# Fitting a nanobody to a HIRAN domain

A surface rich in proline, leucine and exposed backbone poses a two-part chemical problem: a binder must cover nonpolar groups without burying polar ones unpaired. Here the surface belonged to a HIRAN domain-containing protein from Microbacterium, and the binder was a nanobody. All structures and outcomes were computed rather than measured, with each mutation judged from a predicted interface.

Target sequence: MPIWWERVRHLLSMSALDHSALPDLRELASTRVRVKGTQYRVHDPERGLAGDRLYVLRREPGNRRDPSAIAVYAEGRSIGYVSTVRAERMAPLLDQLGGAALVNGVGADADSIRLWVDLPEEDALRGFVRSYEPV

Starting nanobody: EVQLVESGGGLVQAGGSLRLSCAASGSISNVNLMRWYRQAPGKQRELVASISIIDYIKYVDSVKGRFTISRDNAENTLYLQMNSLKPEDTAVYYCWDLRPGSRYQTYWGQGTQVTVSS

Modelled complex:
């Protein structure tokens, strides 16, 4: 029984995650911040796209360098990370939502390789999480 | 309307095992988050275990290593395998899920009694 096929199926399932099943944070009060680590993804198609984009925040609790890590995904591909400082505060809240959520992103313009993400304000995110708590 | 129906509860001696099931009336493949809660008489309802659509799993410390949450998307069923049961685990166990929608919807099962005798 090929164990590598089970790993491939798992990876494909994660990459094909149904966005309609994710919490949608795009309407929450937010702060636009730079996506970190984008210098290692200079050829990503997102760098040629402008305007509002649909990004996914995805927890990486197995990240050995940063157990609070939050990856930013576009079109099923990792395009970078939330800063360590912000991720430390957001990770517990995102975990309570199941570890992934929809956010608004902003693609690059013609003169920049920078990518941006609208991160929900901490208080707004706490309020959103409380709306899921059982009575 | 989504319905969640728990089963598998009962009376068991301390040290024993039970497997709880939560059968959903529809597909669970797109359910964002599923959880087991429990409530003992006179106490607040508490989280026991959760599993997310990305298979992120968490347990309350008091059950870690003894309980295992899992789900079977083909059978639309959530499970809780409970091993090494203690009298302190005596409670009504509830299934809960969080489903997609414009304002994510939550559903509760009616509960199944678990009683662990000394």
């Amino acid at each position: 029984m090929p164990i590598w096929w089970e790993r491939v199926r798992h990876l494909l399932s994660m990459s094909a995650l149904d966005h309609s099943a994710l919490p949608d944070l795009r309407e929450l009060a937010s702060t636009r911040v730079r996506v970190k680590g984008t210098q290692y993804r200079v050829h990503d198609p997102e760098r040629g796209l402008a305007g509002d984009r649909l990004y996914v925040l995805r927890r990486e609790p197995g990240n050995r360098r940063d157990p609070s890590a939050i990856a930013v995904y576009a079109e099923g591909r990792s395009i970078g990370y939330v800063s360590t400082v912000r991720a430390e505060r957001m990770a517990p809240l995102l975990d309570q939502l199941g570890g992934a959520a929809l956010v608004n992103g902003v693609g690059a313009d013609a003169d920049s390789i920078r990518l941006w993400v609208d991160l929900p304000e901490e208080d707004a995110l706490r309020g959103f999480v409380r709306s899921y708590e059982p009575v | 309307e989504v319905q969640l129906v728990e089963s598998g509860g009962g009376l068991v001696q301390a040290g024993g095992s039970l497997r709880l099931s939560c059968a959903a009336s529809g597909s669970i493949s797109n359910v964002n988050l599923m959880r087991w809660y429990r409530q003992a008489p006179g106490k607040q309802r508490e989280l026991v275990a959760s599993i997310s659509i990305i298979d992120y799993i968490k347990y309350v410390d008091s059950v870690k290593g003894r309980f295992t949450i899992s789900r079977d998307n083909a059978e639309n069923t959530l499970y809780l395998q409970m091993n090494s049961l203690k009298p302190e685990d005596t409670a009504v166990y509830y299934c809960w899920d969080l489903r997609p929608g414009s304002r994510y919807q939550t559903y509760w099962g009616q509960g199944t009694q678990v009683t662990v005798s000394s």

Numbering runs sequentially along each chain, not by an antibody scheme. Each round mutated the current lead, initially the starting nanobody.

## Round 1: Leu33Ser and Ile53Ser

In the binder's CDR1 loop, Leu33 grazed target Gln96, Leu97 and Gly98, while Ile53 in CDR2 rested on target Leu17. With serine at both positions, computed binding went down, and no reliable pose emerged. Lost nonpolar surface was a plausible cause, though neither mutation could be singled out.

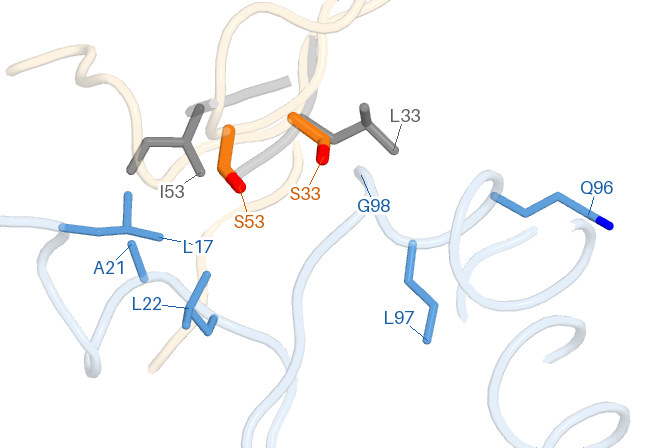
Leu33Ser and Ile53Ser overlaid on the earlier pose near target Leu17, Leu97 and Gly98, with old side chains gray, new ones orange and target residues blue. Only one of the repeated predictions is pictured each time, with dashes for its possible hydrogen bonds; the text follows the consensus of the predictions, so the two can differ.

## Round 2: Ser52Asn

Ser52 in CDR2 sat against target Gly98 and hydrogen-bonded to its backbone. Asparagine lowered computed binding and left the binder's placement uncertain. So close an approach to the backbone probably left little room for an amide.

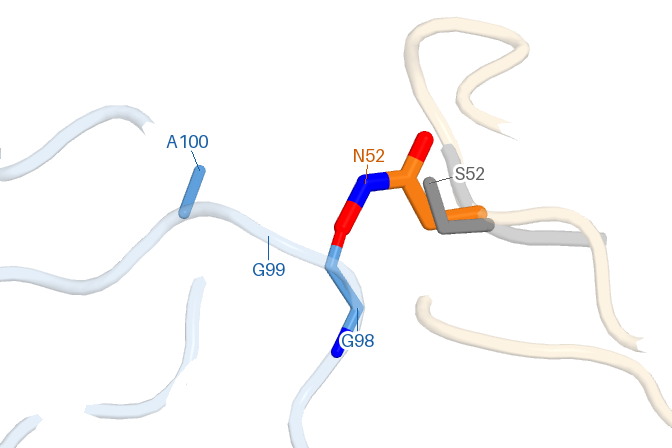
Ser52Asn beside target Gly98, Gly99 and Ala100.

## Round 3: Pro100Phe and Gly101Ser

In CDR3, Pro100 lay against target Ala21, and Gly101 had no consistent partner. Computed binding fell when they became phenylalanine and serine. With no dependable pose, the contacts could not show whether added bulk or altered loop flexibility was responsible.

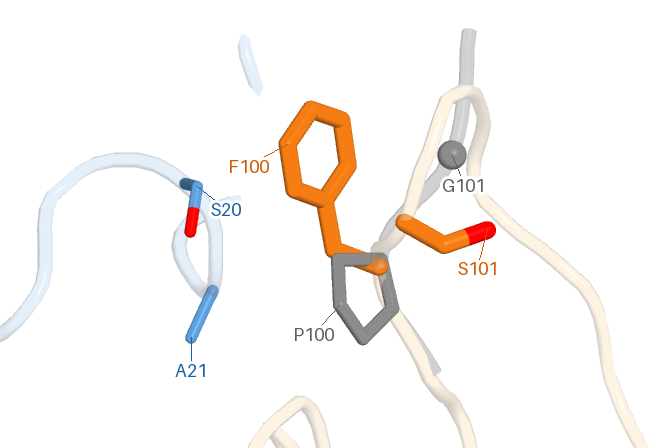
Pro100Phe and Gly101Ser overlaid on the earlier pose near target Ser20 and Ala21.

## Round 4: Arg35His

Arg35 in CDR1 hydrogen-bonded to the backbone of target Gln96. Histidine brought computed binding down, and the complex was no longer confidently modelled. The shorter, mostly neutral side chain probably could not match arginine's reach.

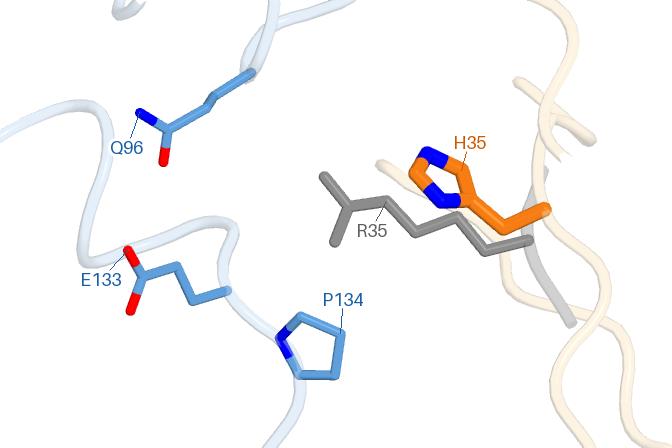
Arg35His near target Gln96, Glu133 and Pro134.

## Round 5: Leu33Asn and Thr106Ser

The binder's Leu33 lightly touched target Gln96, Leu97 and Gly98, whereas Thr106 in CDR3 made no regular contact. The pair of mutations reduced computed binding, so the starting design remained the current lead. No clear pose formed, perhaps because a polar group suited position 33 poorly, although its effect was not isolated.

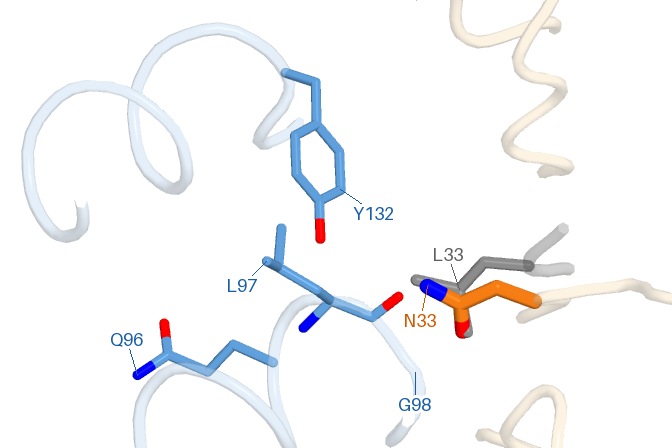
Leu33Asn near target Gln96, Leu97, Gly98 and Tyr132.

## Round 6: Tyr56Leu and Pro100Ala

Tyr56 in CDR2 covered target Pro61, Asp95 and Gly99 and hydrogen-bonded to Asp95, while the binder's Pro100 met target Ala21. Computed binding went up sharply, and both mutations were carried forward.

Leu56 still touched target Pro61 and Asp95, without the hydrogen bond, and the binder's Ala100 now met target Tyr132. Tyr104 in CDR3 let go of target Leu22 and Pro23. These contacts did not readily explain so large a gain. Removing proline may have let CDR3 settle differently, but either mutation could have been responsible.

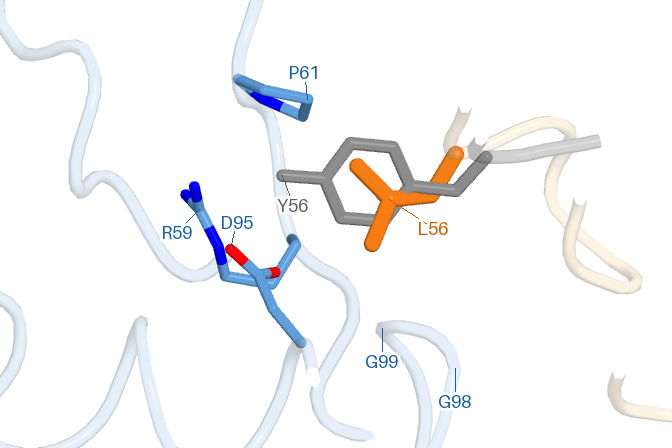
Tyr56Leu near target Pro61, Asp95 and Gly99.

## Round 7: Ala100Phe

The binder's Ala100 touched only target Tyr132. Phenylalanine raised computed binding and joined the current lead.

The ring reached target Ala21, Leu22, Pro23, Phe128 and Tyr132, probably filling a nonpolar patch too broad for a methyl group. Binder Asn32 and Tyr104 also gained hydrogen bonds to the backbones of target Ala21 and Ser131, respectively. The same phenylalanine had appeared in round 3, suggesting that the loss there arose from Gly101Ser or from the context of binder Tyr56.

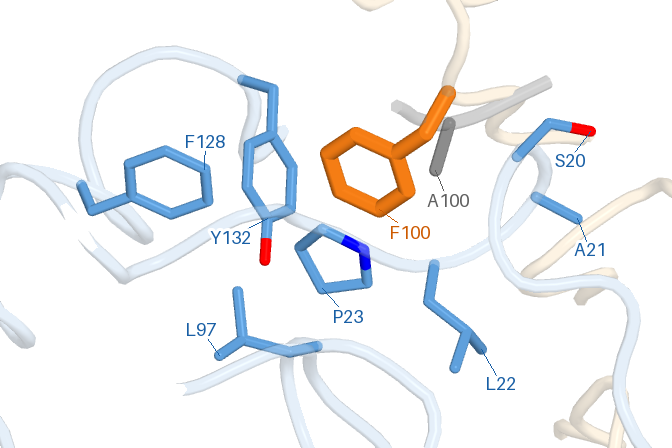
Ala100Phe among target Leu22, Pro23, Phe128 and Tyr132.

## Round 8: Lys58Leu and Leu98Ile

Lys58 in CDR2 formed a salt bridge with target Asp95, and Leu98 in CDR3 leaned on target Tyr132. Computed binding rose, and both mutations were kept.

Leu58 only brushed Asp95, while Ile98 stayed on Tyr132. Binder Leu33 settled against target Leu97 and Gly98, and binder Asn30 switched its hydrogen bond from target Asp18 to Ser20. The salt bridge thus seemed dispensable, and the gain may have come from a better overall fit, attributable to neither mutation alone.

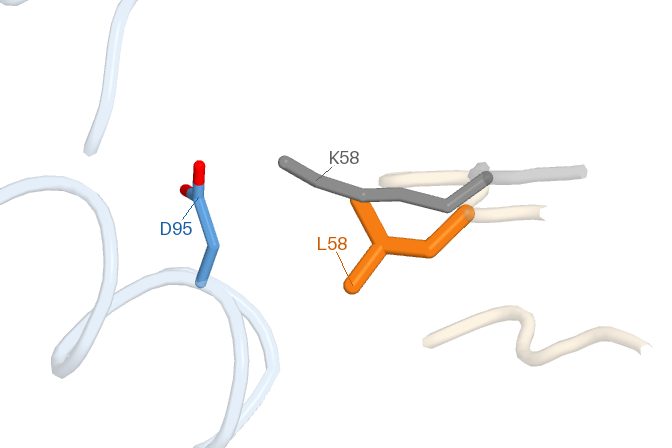
Lys58Leu beside target Asp95.

## Round 9: Leu56Pro and Leu58Ile

The binder's Leu56 rested on target Pro61 and Asp95, and its Leu58 skimmed Asp95. Computed binding dropped steeply. The pose shifted: Pro56 had no stable contact, Ile58 met target Arg130, and binder Asn30 and Asn32 lost their hydrogen bonds to target Ser20 and Ala21. Proline may have distorted CDR2, though the branched isoleucine could have contributed.

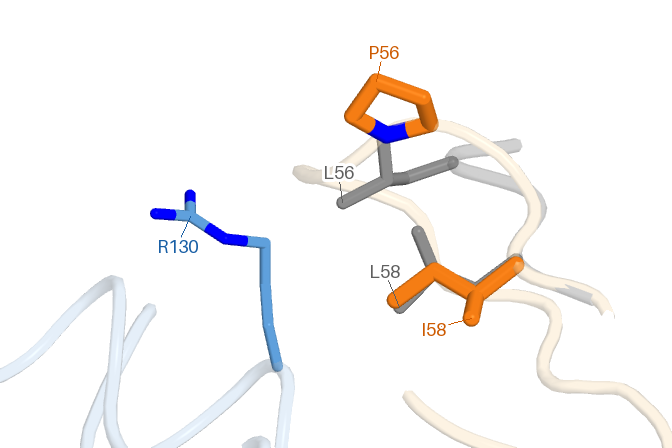
Leu56Pro and Leu58Ile with target Arg130, the old binder overlaid on the new pose.

## Round 10: Phe100Tyr

The binder's Phe100 nestled among target Leu22, Pro23, Phe128 and Tyr132. Adding a hydroxyl left computed binding essentially unchanged, and the current lead kept phenylalanine. Tyrosine covered much the same patch, touching Ala21 but no longer Phe128, which suggested that the ring was what mattered.

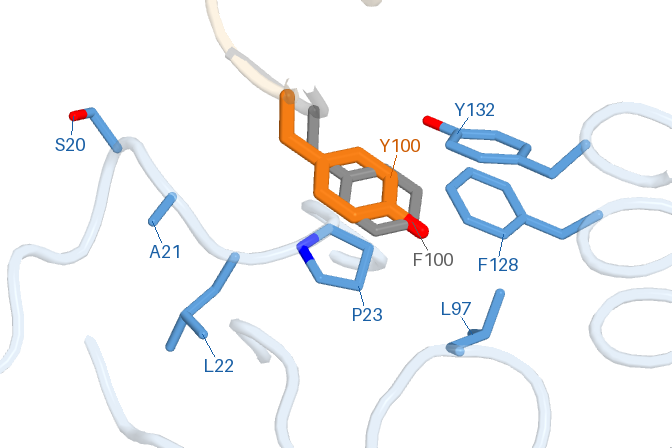
Phe100Tyr among target Ala21, Leu22, Pro23, Phe128 and Tyr132.

## Round 11: Leu33Phe

The binder's Leu33 lay against target Leu97 and Gly98. With phenylalanine there, computed binding went down.

The ring kept both contacts and added target Tyr132, but binder Trp96 lost its own contact with that tyrosine. Backbone groups of target Gln96 and Ser20 also lost their hydrogen bonds to binder Arg35 and Gly101. The extra bulk probably displaced other parts of the interface.

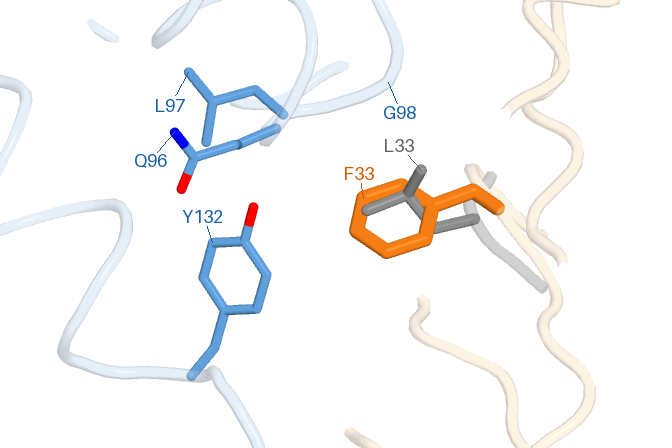
Leu33Phe near target Leu97, Gly98 and Tyr132.

## Round 12: Ile53Asp

In the current lead, Ile53 made only glancing contact with target Ala21 and Leu22. Aspartate sent computed binding far down, and no trustworthy pose remained. Placing a charge in these nonpolar surroundings was probably costly, however light the original contact.

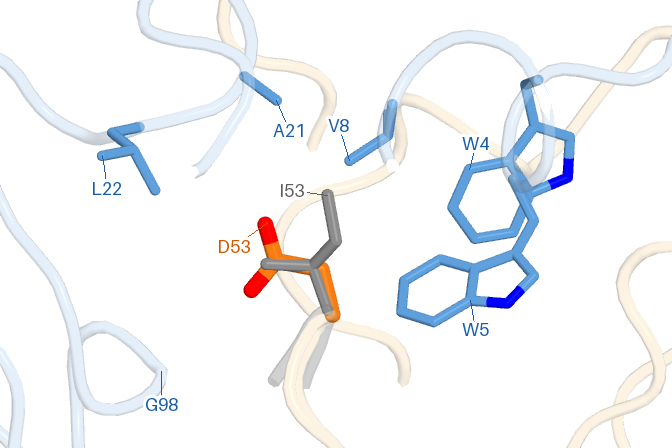
Ile53Asp overlaid on the earlier pose near target Trp4, Trp5, Val8, Ala21 and Leu22.

## Round 13: Leu33Arg and Thr106Leu

The binder's Leu33 contacted target Leu97 and Gly98, and its Thr106 just reached target Tyr132. A large fall in computed binding followed.

Arg33 preserved the packing and hydrogen-bonded to the backbone of target Gln96, while Leu106 had no lasting contact. Binder Asn30 and Tyr104 lost hydrogen bonds, and binder Trp96 left target Tyr132. The new bond apparently could not offset the disruption caused by the pair.

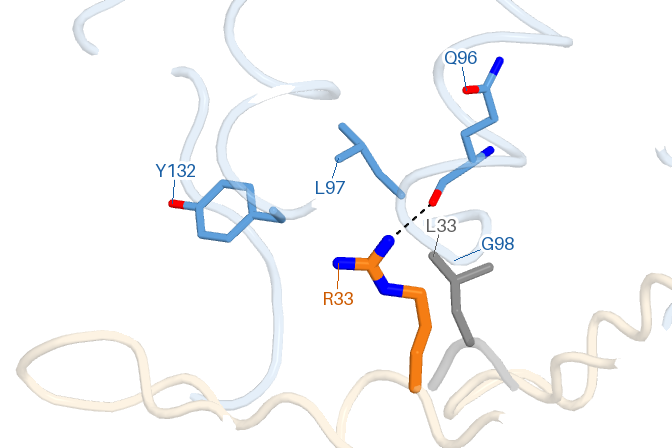
Leu33Arg near target Gln96, Leu97 and Gly98.

## Round 14: Leu33Asn and Phe100Tyr

The binder's Leu33 sat on target Leu97 and Gly98, and its Phe100 on target Leu22, Pro23, Phe128 and Tyr132. Together the mutations lowered computed binding.

Asn33 traded its packing for a hydrogen bond to target Tyr132, while Tyr100 made the same contacts as in round 10. Because that tyrosine alone had been neutral, losing the nonpolar leucine was the likelier cause.

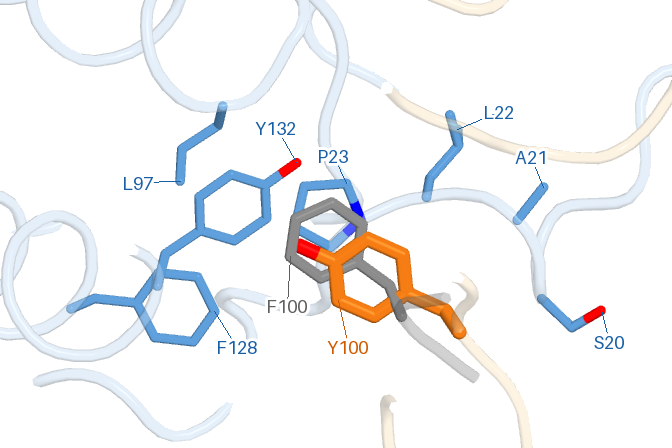
Phe100Tyr near target Ala21, Leu22, Pro23 and Tyr132.

## Round 15: Leu33Val and Trp96Leu

Trp96 in CDR3 spanned target Tyr132 and Pro134, while binder Leu33 covered target Leu97 and Gly98. Shrinking both took computed binding down. Val33 scarcely reached its partners, and Leu96 held only Pro134. Both side chains seemed too short, though their effects could not be separated.

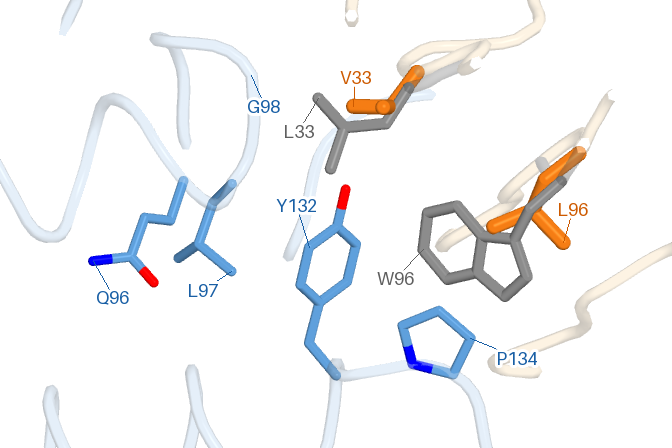
Leu33Val and Trp96Leu near target Leu97, Gly98, Tyr132 and Pro134.

## Round 16: Arg35Glu and Tyr104Ala

The binder's Arg35 bonded to the backbone of target Gln96 and formed a salt bridge with target Glu133. Its Tyr104 bonded to the backbone of target Ser131 and lay on Tyr132. Computed binding plunged, and the binder could not be placed with confidence. Repulsion from Glu133 and loss of the aromatic ring were both plausible contributors.

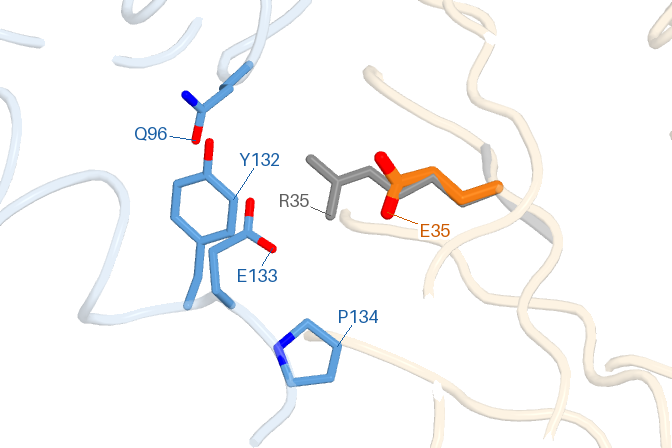
Arg35Glu overlaid on the earlier pose near target Gln96, Tyr132 and Glu133.

## Round 17: Ile28Glu and Arg35Ala

Ile28 in CDR1 had no persistent contact, whereas Arg35 engaged target Gln96 and Glu133. Computed binding declined. Neither new residue held the target steadily, and binder Leu33 and Gly101 lost their contacts too. Removing arginine was the more likely cause, in keeping with round 4, although Ile28Glu was not tested alone.

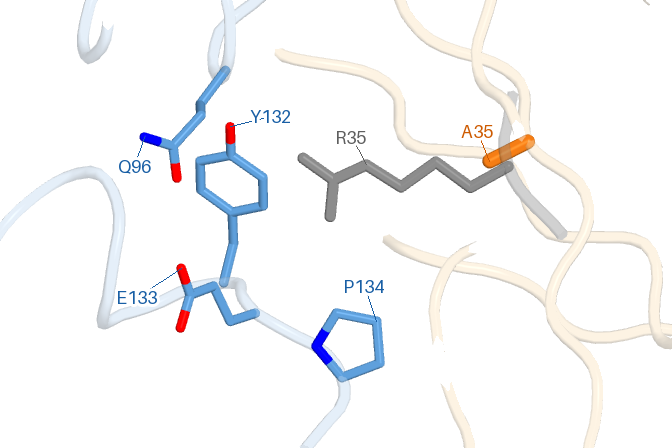
Arg35Ala near target Gln96, Glu133 and Pro134.

## Round 18: Ile53Gly

The binder's Ile53 grazed target Ala21 and Leu22. Without its side chain, computed binding went down. Glycine made no regular contact, and binder Asn30 and Asn32 lost their hold on target Ser20 and Ala21. Isoleucine may have supported neighbouring CDR1, or glycine may have loosened CDR2.

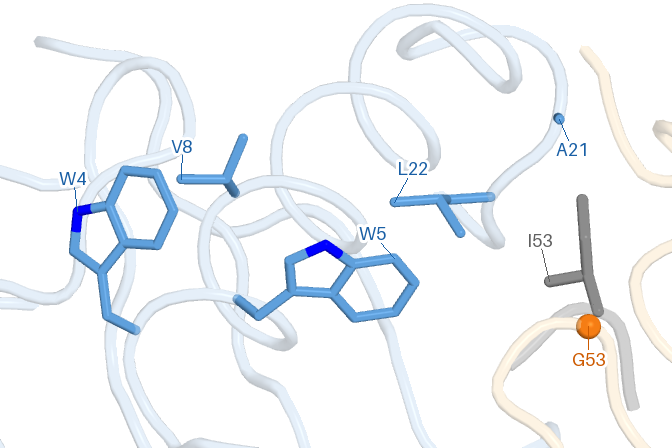
Ile53Gly near target Trp4, Trp5, Val8, Ala21 and Leu22.

## What this target wants from a binder

The best design came from round 8 and carried Tyr56Leu, Lys58Leu, Leu98Ile and Pro100Phe. Its computed binding was far above that of the start, and its interface was confidently predicted.

Final nanobody: EVQLVESGGGLVQAGGSLRLSCAASGSISNVNLMRWYRQAPGKQRELVASISIIDLILYVDSVKGRFTISRDNAENTLYLQMNSLKPEDTAVYYCWDIRFGSRYQTYWGQGTQVTVSS

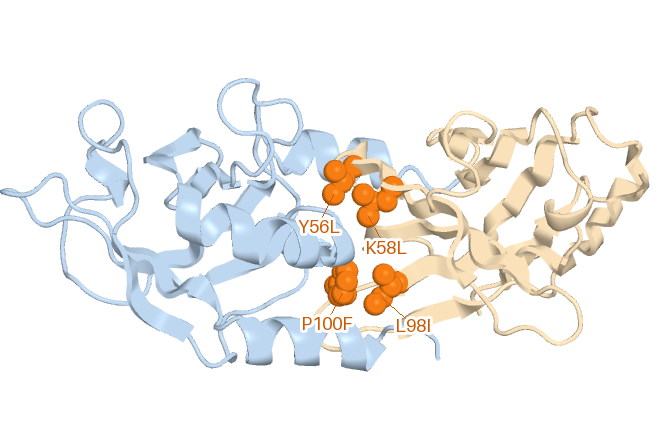
The final complex, with the target pale blue, the binder pale orange and side chains that differ from the start as orange spheres.

The predictions favored an aromatic ring at binder position 100, phenylalanine or tyrosine, against target Leu22, Pro23 and Tyr132. In the final model, binder Trp96, Ile98 and Tyr104 also surrounded Tyr132, while Trp96 and framework residues Tyr37 and Trp108 met target Pro134. Leucines at binder positions 56 and 58 were favored near target Asp95, though each arrived with another mutation.

Along the target stretch from Gln96 to Gly98, the predictions favored a medium-sized nonpolar leucine at binder position 33, a small serine at 52, and a long, positive arginine at 35 that also reached target Glu133. At binder position 53 they preferred nonpolar isoleucine, despite its light contact.

They disfavored extra bulk at binder positions 33 and 52, loss of arginine at 35, and aspartate or glycine at 53. Paired mutations also argued, less directly, against small or polar residues at 33, proline at 56, serine at 101 and smaller side chains at 96 and 104. Overall, the predictions favored side chains that filled the nonpolar patches while leaving the binder hydrogen-bonded to the target's backbone.